User: The target is a stress-response A/B barrel domain-containing protein.

Target sequence: MFRHIVMLSFHHPLPPGDHDEIVRMCQTIQNELAGVLELRFVTNSSDRAHSYTHAFVADFVDAAAHDEYQQAPAHLPLKQKISTLARQLIVLDYEA

Starting nanobody, numbered sequentially along the chain: QVQLQESGGGLVQAGGSLRLSCAVSGSIYSIHDSDWYRQAPGKQRELVASLTSGGSTNYADSVKGRFTITRDNAKNTVYLQMNSLKPEDTAVYYCHALLLINARASIYEFYWGQGTQVTVSS

Predicted complex (target, then binder):
């Protein structure tokens, strides 16, 4: 299993409507791509979060499934939405 | 500091071609993802082309088969080859990229260029 975690900072506080849309996009991707075991968009509840208010937490069957996700047309709407809202990402990838 | 600078815009007749360049200046480790957007007067900014780190491309339906996005990693430059141009392609074109700033810390940052005008006359 390959785990992909992306911690995000945003230019502005994320509006609830945008949050809900991102959650729906995650559900669509998980339903459409068999190699995506789980894809969650979560709020960082830590008092040590600094500017990283949210994260994607994703589990893939393997590293190849993660590569397919990154290139998949189904991922593009989520990537586009994040690219217009986010300021900075920190990425943690590992084999579980 | 890190900047994206577009070039290659201008005036061209319908049916003609232009090649846009987006040069990344400053200290970066790599260009991860890159995109071209455009905005015509009175319209919303729209995605034209995208290129992932893995080499996958996607295009708006209105430009498929006419436009090609490429990247030269050695020059830290992204290109948009625009062929068979139509008056409807008239817009300001913006480069947008996700840049790997610190490879050791896995820190990525989004940047926009200032835009370059493309005008297609009939």
């Amino acid at each position: 299993m390959f785990r992909h975690i992306v911690m995000l900072s945003f230019h502005h506080p994320l509006p609830p409507g945008d949050h809900d849309e991102i959650v729906r996009m995650c559900q669509t991707i998980q339903n459409e791509l068999a190699g995506v075991l789980e894809l969650r968009f979560v709020t960082n509840s830590s008092d040590r979060a600094h500017s990283y208010t949210h994260a994607f937490v994703a589990d893939f069957v393997d590293a190849a499934a993660h590569d397919e996700y990154q290139q998949a047309p189904a991922h593009l709407p989520l990537k586009q939405k994040i690219s217009t809202l986010a300021r900075q990402l920190i990425v943690l990838d590992y084999e579980a | 500091q890190v900047q994206l600078q577009e070039s290659g815009g201008g005036l061209v007749q319908a049916g003609g071609s232009l090649r846009l360049s987006c040069a990344v200046s400053g200290s970066i480790y790599s260009i991860h993802d890159s995109d071209w957007y455009r905005q015509a007067p009175g319209k919303q900014r729209e995605l034209v082309a995208s290129l992932t780190s893995g080499g996958s491309t996607n295009y708006a339906d209105s430009v498929k088969g006419r436009f090609t996005i490429t990247r030269d990693n050695a020059k830290n430059t992204v290109y948009l080859q625009m062929n068979s141009l139509k008056p409807e392609d008239t817009a300001v074109y913006y480069c947008h990229a996700l840049l790997l700033i610190n490879a050791r810390a896995s820190i990525y940052e989004f940047y926009w260029g200032q835009g370059t005008q493309v005008t297609v006359s009939s």

Model: All structures and outcomes here are computational: a prediction, not an assay, decides each verdict.

User: Is the nanobody mutation F110->N a gain, a loss or neutral for binding?

Model: A predicted gain, so this design becomes the current lead. In CDR3, F110 rests against target I82, S83, A86 and L89. The smaller, polar asparagine keeps the S83 contact and the backbone pairing with target R87, and hydrogen-bonds to the A86 backbone. Binder L98 leaves target L89, while binder W112 bonds to the backbone of target S83. The new hydrogen bonds may outweigh the lost packing.

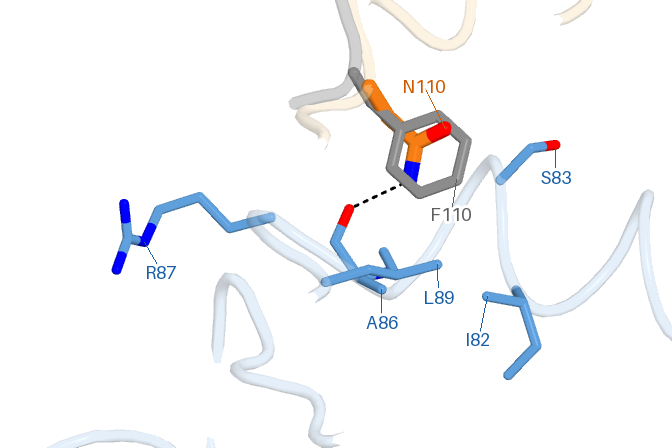
F110->N, with the old side chain gray, the new one orange, and target I82, S83, A86, R87 and L89 blue. Only one of the repeated predictions is pictured each time, with dashes for its possible hydrogen bonds; the text goes by what most predictions agree on, which may be fewer bonds.

User: Does H96->N + A105->W leave binding unchanged?

Model: No, predicted binding drops sharply, and the lead stands. Both positions lie in CDR3. H96 sits against target S83, which the shorter asparagine hardly reaches, and binder W112 loses its bond there. Tryptophan at 105 only grazes target I90, as alanine does. A looser hold on S83 may be the cost, though neither mutation is tested alone.

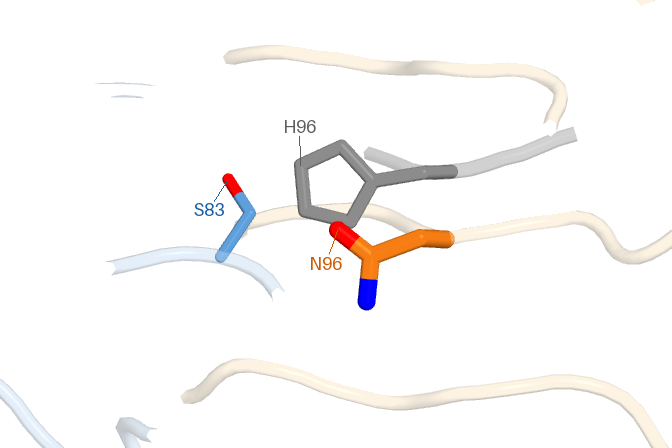
H96->N beside target S83.

User: Can A105->V + N110->R out-bind the current lead?

Model: No, it is predicted to fall far short. In the lead, binder A105 brushes target I90, and binder N110 engages target S83, A86 and R87. The variant cannot be placed reliably on the target, so its contacts are unknown. A long, charged arginine might fit poorly here, but that is conjecture.

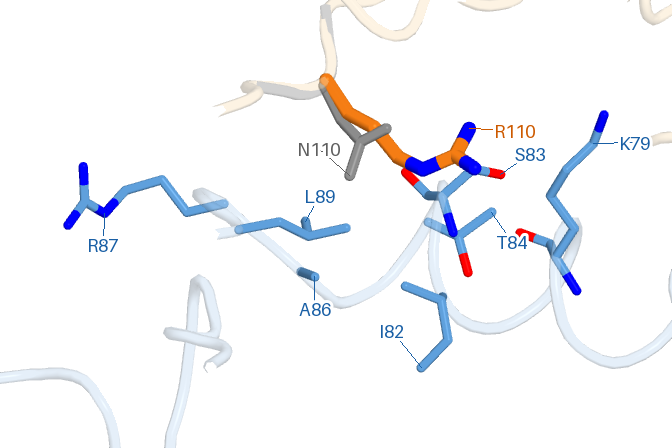
N110->R laid onto the lead's pose, near target K79, I82, S83, A86, R87 and L89.

User: Does S50->F damage binding to the target?

Model: It doesn't; predicted binding is stable, and the lead stays. S50 in CDR2 scarcely meets target L76, whereas phenylalanine lies against both L76 and K79. The backbone of binder R45 gains a hydrogen bond to target Q80, but binder S106 stops packing against target V91. These changes may offset one another.

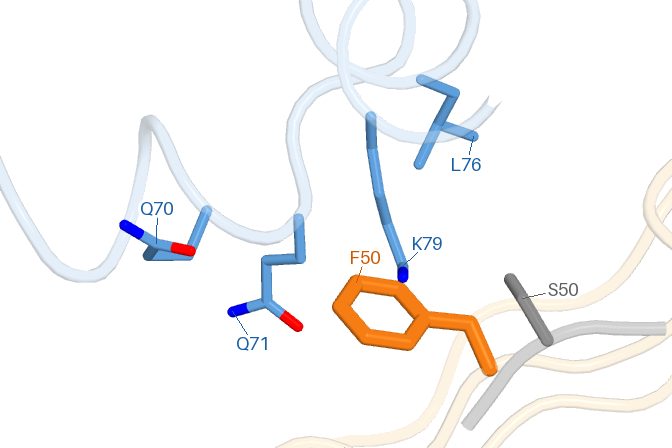
S50->F with target Q70, Q71, L76 and K79.

User: In which direction does D33->G + Y108->F push binding?

Model: Downward, in the prediction. D33 in CDR1 forms a salt bridge with target K79, which glycine cannot replace. In CDR3, phenylalanine preserves Y108's backbone bond to target L89 and its contact with V91. Binder R45 again bonds to target Q80, and binder S106 loses its V91 packing. The missing charge pair is the likelier cause, although it isn't isolated.

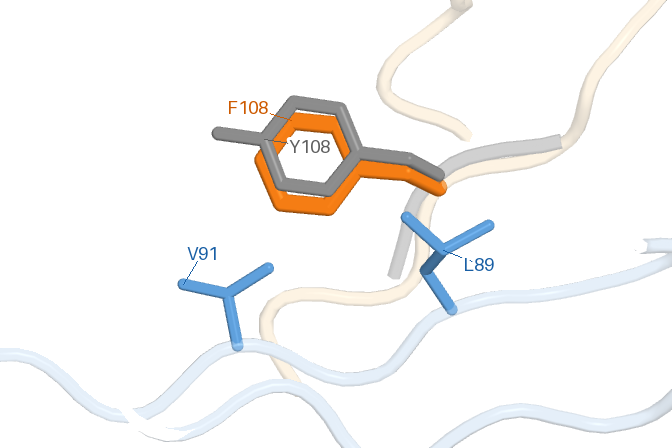
Y108->F beside target L89 and V91.

User: Would S56->T + L98->M bind better or worse than the current lead?

Model: Much worse, as modelled. In CDR2, threonine retains S56's hydrogen bond and packing with target Q71. In CDR3, methionine settles against target L89, which L98 only skims in the lead. Binder N110 loses its packing against target S83, but these modest changes don't explain so large a drop.

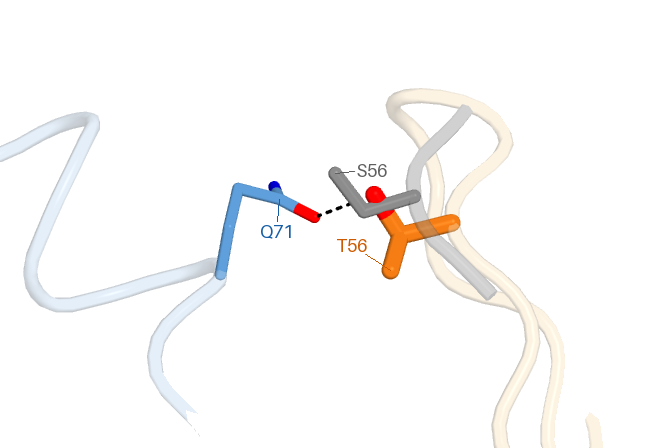
S56->T beside target Q71.

User: How would you label A105->I + N110->F: gain, loss or neutral?

Model: A large predicted loss. Isoleucine, like alanine, hardly reaches target I90. Restoring F110 recovers packing against target A86 and L89, and binder L98 returns to L89. However, the hydrogen bonds from binder N110 to target A86 and binder W112 to target S83 disappear, and binder N58 leaves target L76. Undoing the earlier gain probably contributes, and I105 may add to the cost.

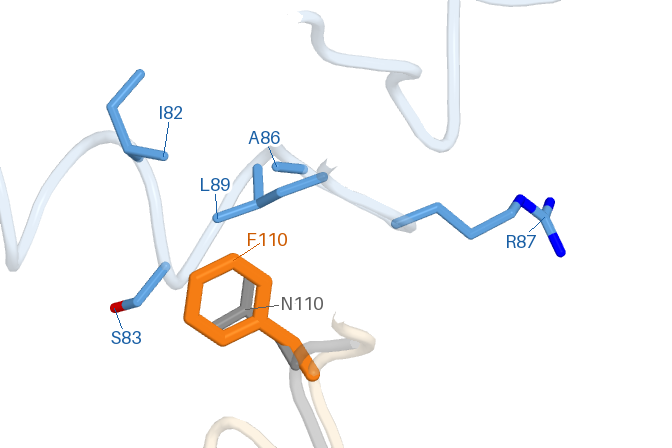
N110->F among target I82, S83, A86, R87 and L89.

User: Does binding stay the same with S56->F + N58->D?

Model: No, it is expected to go down. Both mutations are in CDR2. Phenylalanine still leans on target Q71 but lacks serine's hydrogen-bonding hydroxyl, and aspartate gives up N58's contact with target L76. Binder S50 gains a bond to target K79, while binder S106 loses its packing with target V91. A charge beside leucine may be unfavorable, but either mutation could be responsible.

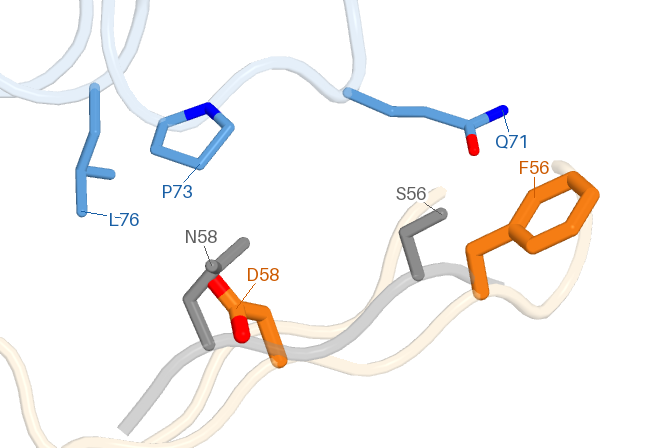
S56->F + N58->D with target Q71, P73 and L76.

User: Can the S106->R design bind more tightly than the current lead?

Model: No, its computed binding is far weaker. S106 in CDR3 pairs backbone to backbone with target V91 and nestles against it. Arginine keeps the hydrogen bond but loses the packing. Since this mutation comes alone, it suggests that a small side chain suits this spot on the target strand better than a long, charged one.

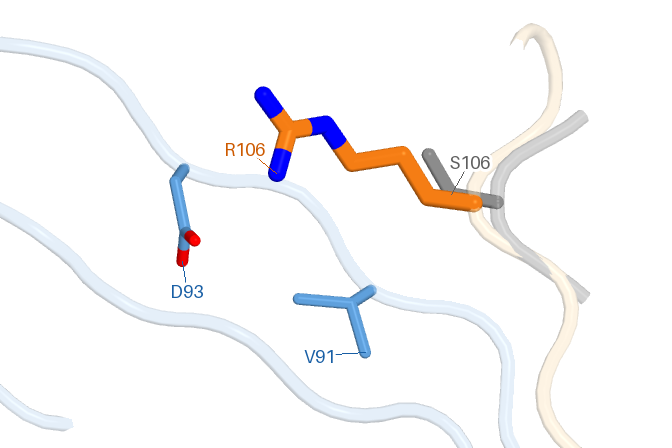
S106->R near target V91 and D93.

User: Assess whether S50->N + N110->D harms binding.

Model: It does; predicted binding suffers, and the nanobody shifts on the target. N50 reaches target K79, while D110 trades target S83, A86 and R87 for hydrogen bonds with Q88 and L89. In the framework, Y37 meets target S83, and R45 and L47 bond to target Q80. Yet binder H96 loses its packing against S83, and binder S106 lets go of target V91. The new contacts apparently fail to compensate for the disturbed CDR3.

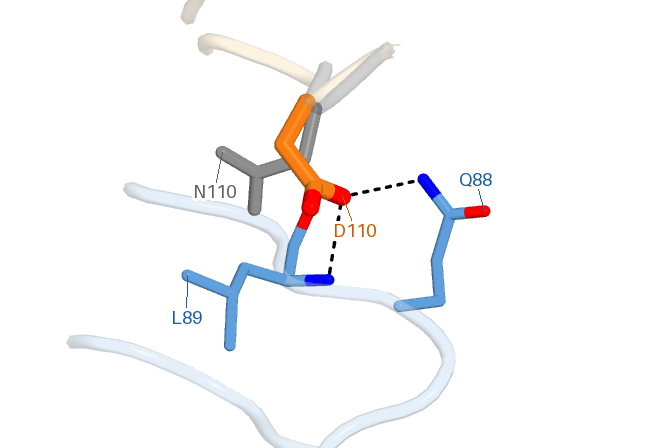
N110->D near target Q88 and L89, with the old binder laid onto the new pose.

User: Which way does N58->G + S106->V move binding?

Model: Steeply downward, by prediction. Glycine has no side chain to replace N58 against target L76, and binder S56 stops packing against target Q71. V106 loses both the backbone bond and the packing with target V91, merely brushing L89 and I90. Branched valine may fit poorly where serine sits, but the CDR2 losses could matter too.

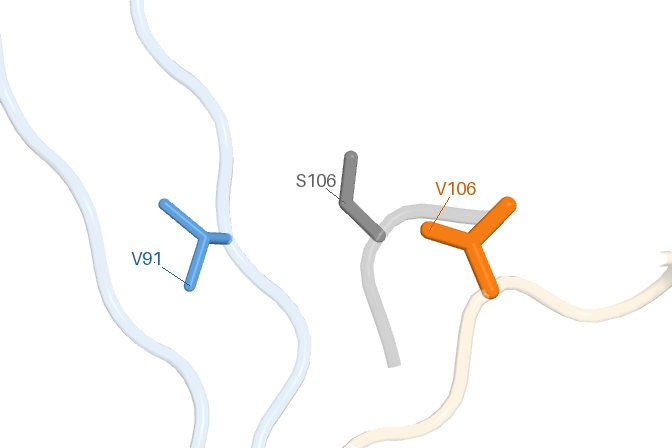
S106->V beside target V91.

User: Would N58->W + N110->H be a better or worse binder than the current lead?

Model: A far worse one, according to the prediction. Tryptophan keeps N58's contact with target L76. Histidine rests against target S83 and A86 and retains the backbone pairing with R87, but lacks asparagine's hydrogen bond to A86. Binder S50 and L98 gain contacts with target K79 and L89, respectively. The contacts leave the size of this loss unexplained.

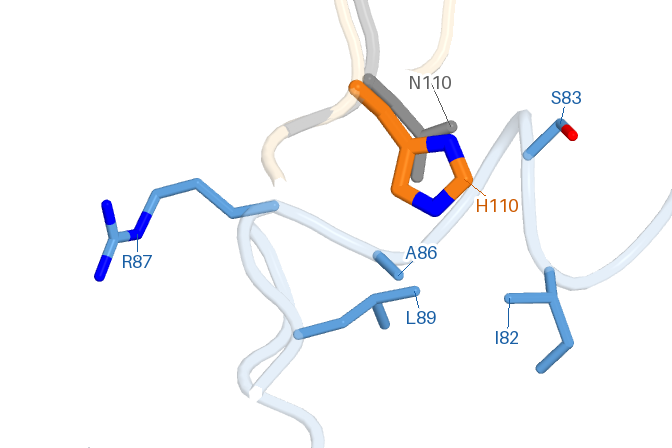
N110->H among target I82, S83, A86, R87 and L89.

User: Is S56->R + I107->R a gain, a loss or neutral?

Model: Neutral, as computed, so neither mutation is kept. R56 still lies against target Q71, without serine's hydrogen bond. In CDR3, I107 touches target Q88 and I90, whereas arginine holds only I90. Binder D33 adds packing with target K79. Arginine's long hydrocarbon stem may stand in for some of the original contacts.

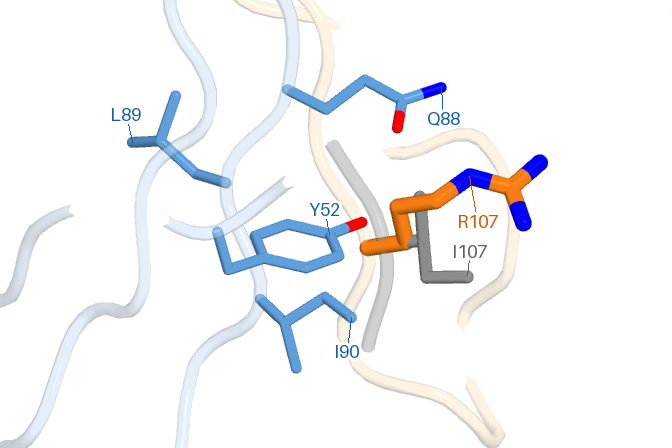
I107->R with the target's Y52, Q88, L89 and I90.

User: Does N58->H leave binding where it is?

Model: Yes, predicted binding is essentially unchanged, and the lead still carries only F110->N. Histidine sits against target L76 as asparagine does, and binder S50 gains a hydrogen bond to target K79. The position seems to tolerate a modest polar ring that preserves the leucine contact.

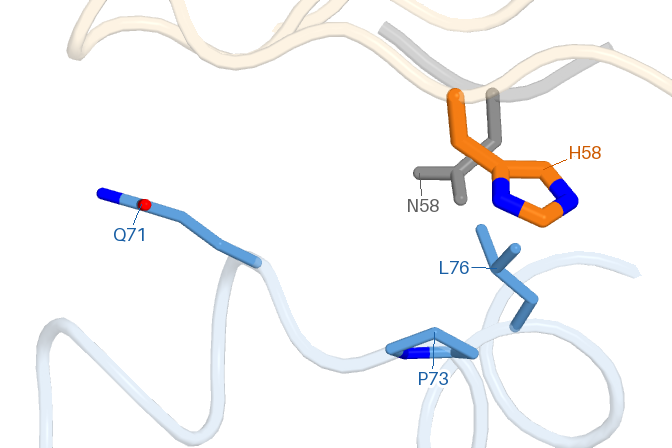
N58->H near target Q71, P73 and L76.

User: Can I107->F + N110->Y out-bind the current lead?

Model: Yes, it is predicted to, and it becomes the current lead. F107 covers target Q88 and I90, as isoleucine does. Y110 lies against target S83, A86 and L89 and keeps the backbone pairing with R87, while binder L98 and Y108 close onto L89. The hydrogen bonds from binder N110 to target A86 and binder W112 to target S83 are lost. Fuller packing may compensate, but F110 makes similar contacts and trails asparagine, so a ring at 110 is not a sufficient explanation. Neither mutation can take sole credit.

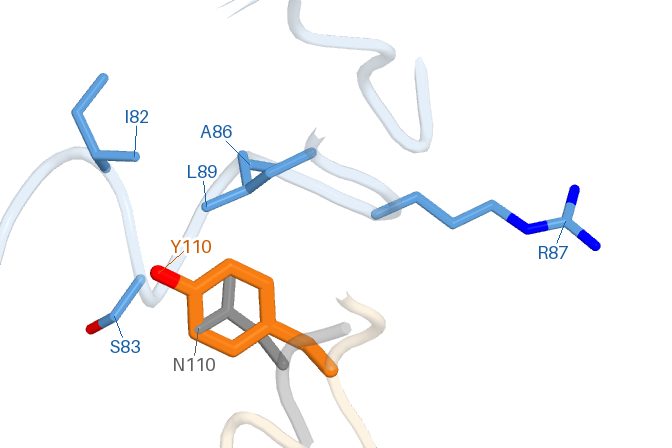
N110->Y among target I82, S83, A86, R87 and L89.

User: Does adding T52->Y + S56->I damage binding?

Model: It doesn't; predicted binding improves, and both CDR2 mutations are kept. Binder T52 hardly reaches target K79, whereas tyrosine spans L76 and K79 and hydrogen-bonds to Q80. S56 has no stable contact in the current lead, and isoleucine now rests against target Q71. Binder N58 loses target L76. Together, the larger side chains plausibly cover this helical surface better.

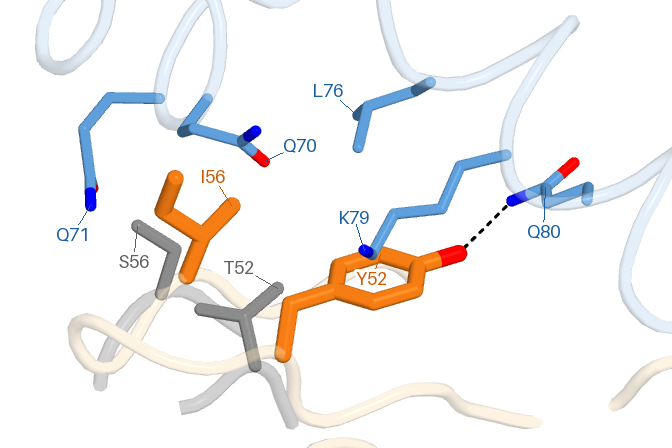
T52->Y + S56->I with target Q70, Q71, L76, K79 and Q80.

User: Which design is best overall, and what does this target want from a binder?

Model: The best carries T52->Y + S56->I + I107->F + F110->Y. It is predicted to bind far better than the start, with a confidently modelled interface.

Final sequence: QVQLQESGGGLVQAGGSLRLSCAVSGSIYSIHDSDWYRQAPGKQRELVASLYSGGITNYADSVKGRFTITRDNAKNTVYLQMNSLKPEDTAVYYCHALLLINARASFYEYYWGQGTQVTVSS

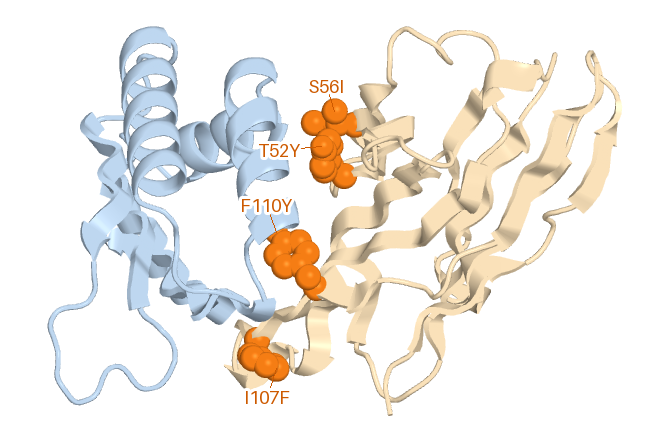
The final complex, with the target pale blue, the binder pale orange and side chains that differ from the start as orange spheres.

The predictions favor a CDR3 that runs along the target strand, with the backbones of binder 106, 108 and 110 bonded to target V91, L89 and R87. They favor small serine at 106 and the aromatic combination of F107 and Y110, although asparagine beats phenylalanine at 110 when compared alone. In the best design, binder H96 holds target S83, binder L98 meets target L89, and binder E109 forms a salt bridge with target R87.

On the helical surface, they favor acidic binder D33 opposite target K79, and binder Y52 with I56, a hydrogen-bonding ring and a hydrophobic side chain that together cover target Q71, L76, K79 and Q80.

The clearest thing to avoid is arginine at binder 106. Paired mutations also argue, less directly, against removing binder D33, shortening H96 or breaking the backbone pairing with target V91. Extra contact alone, as with S50->F, does not guarantee better predicted binding.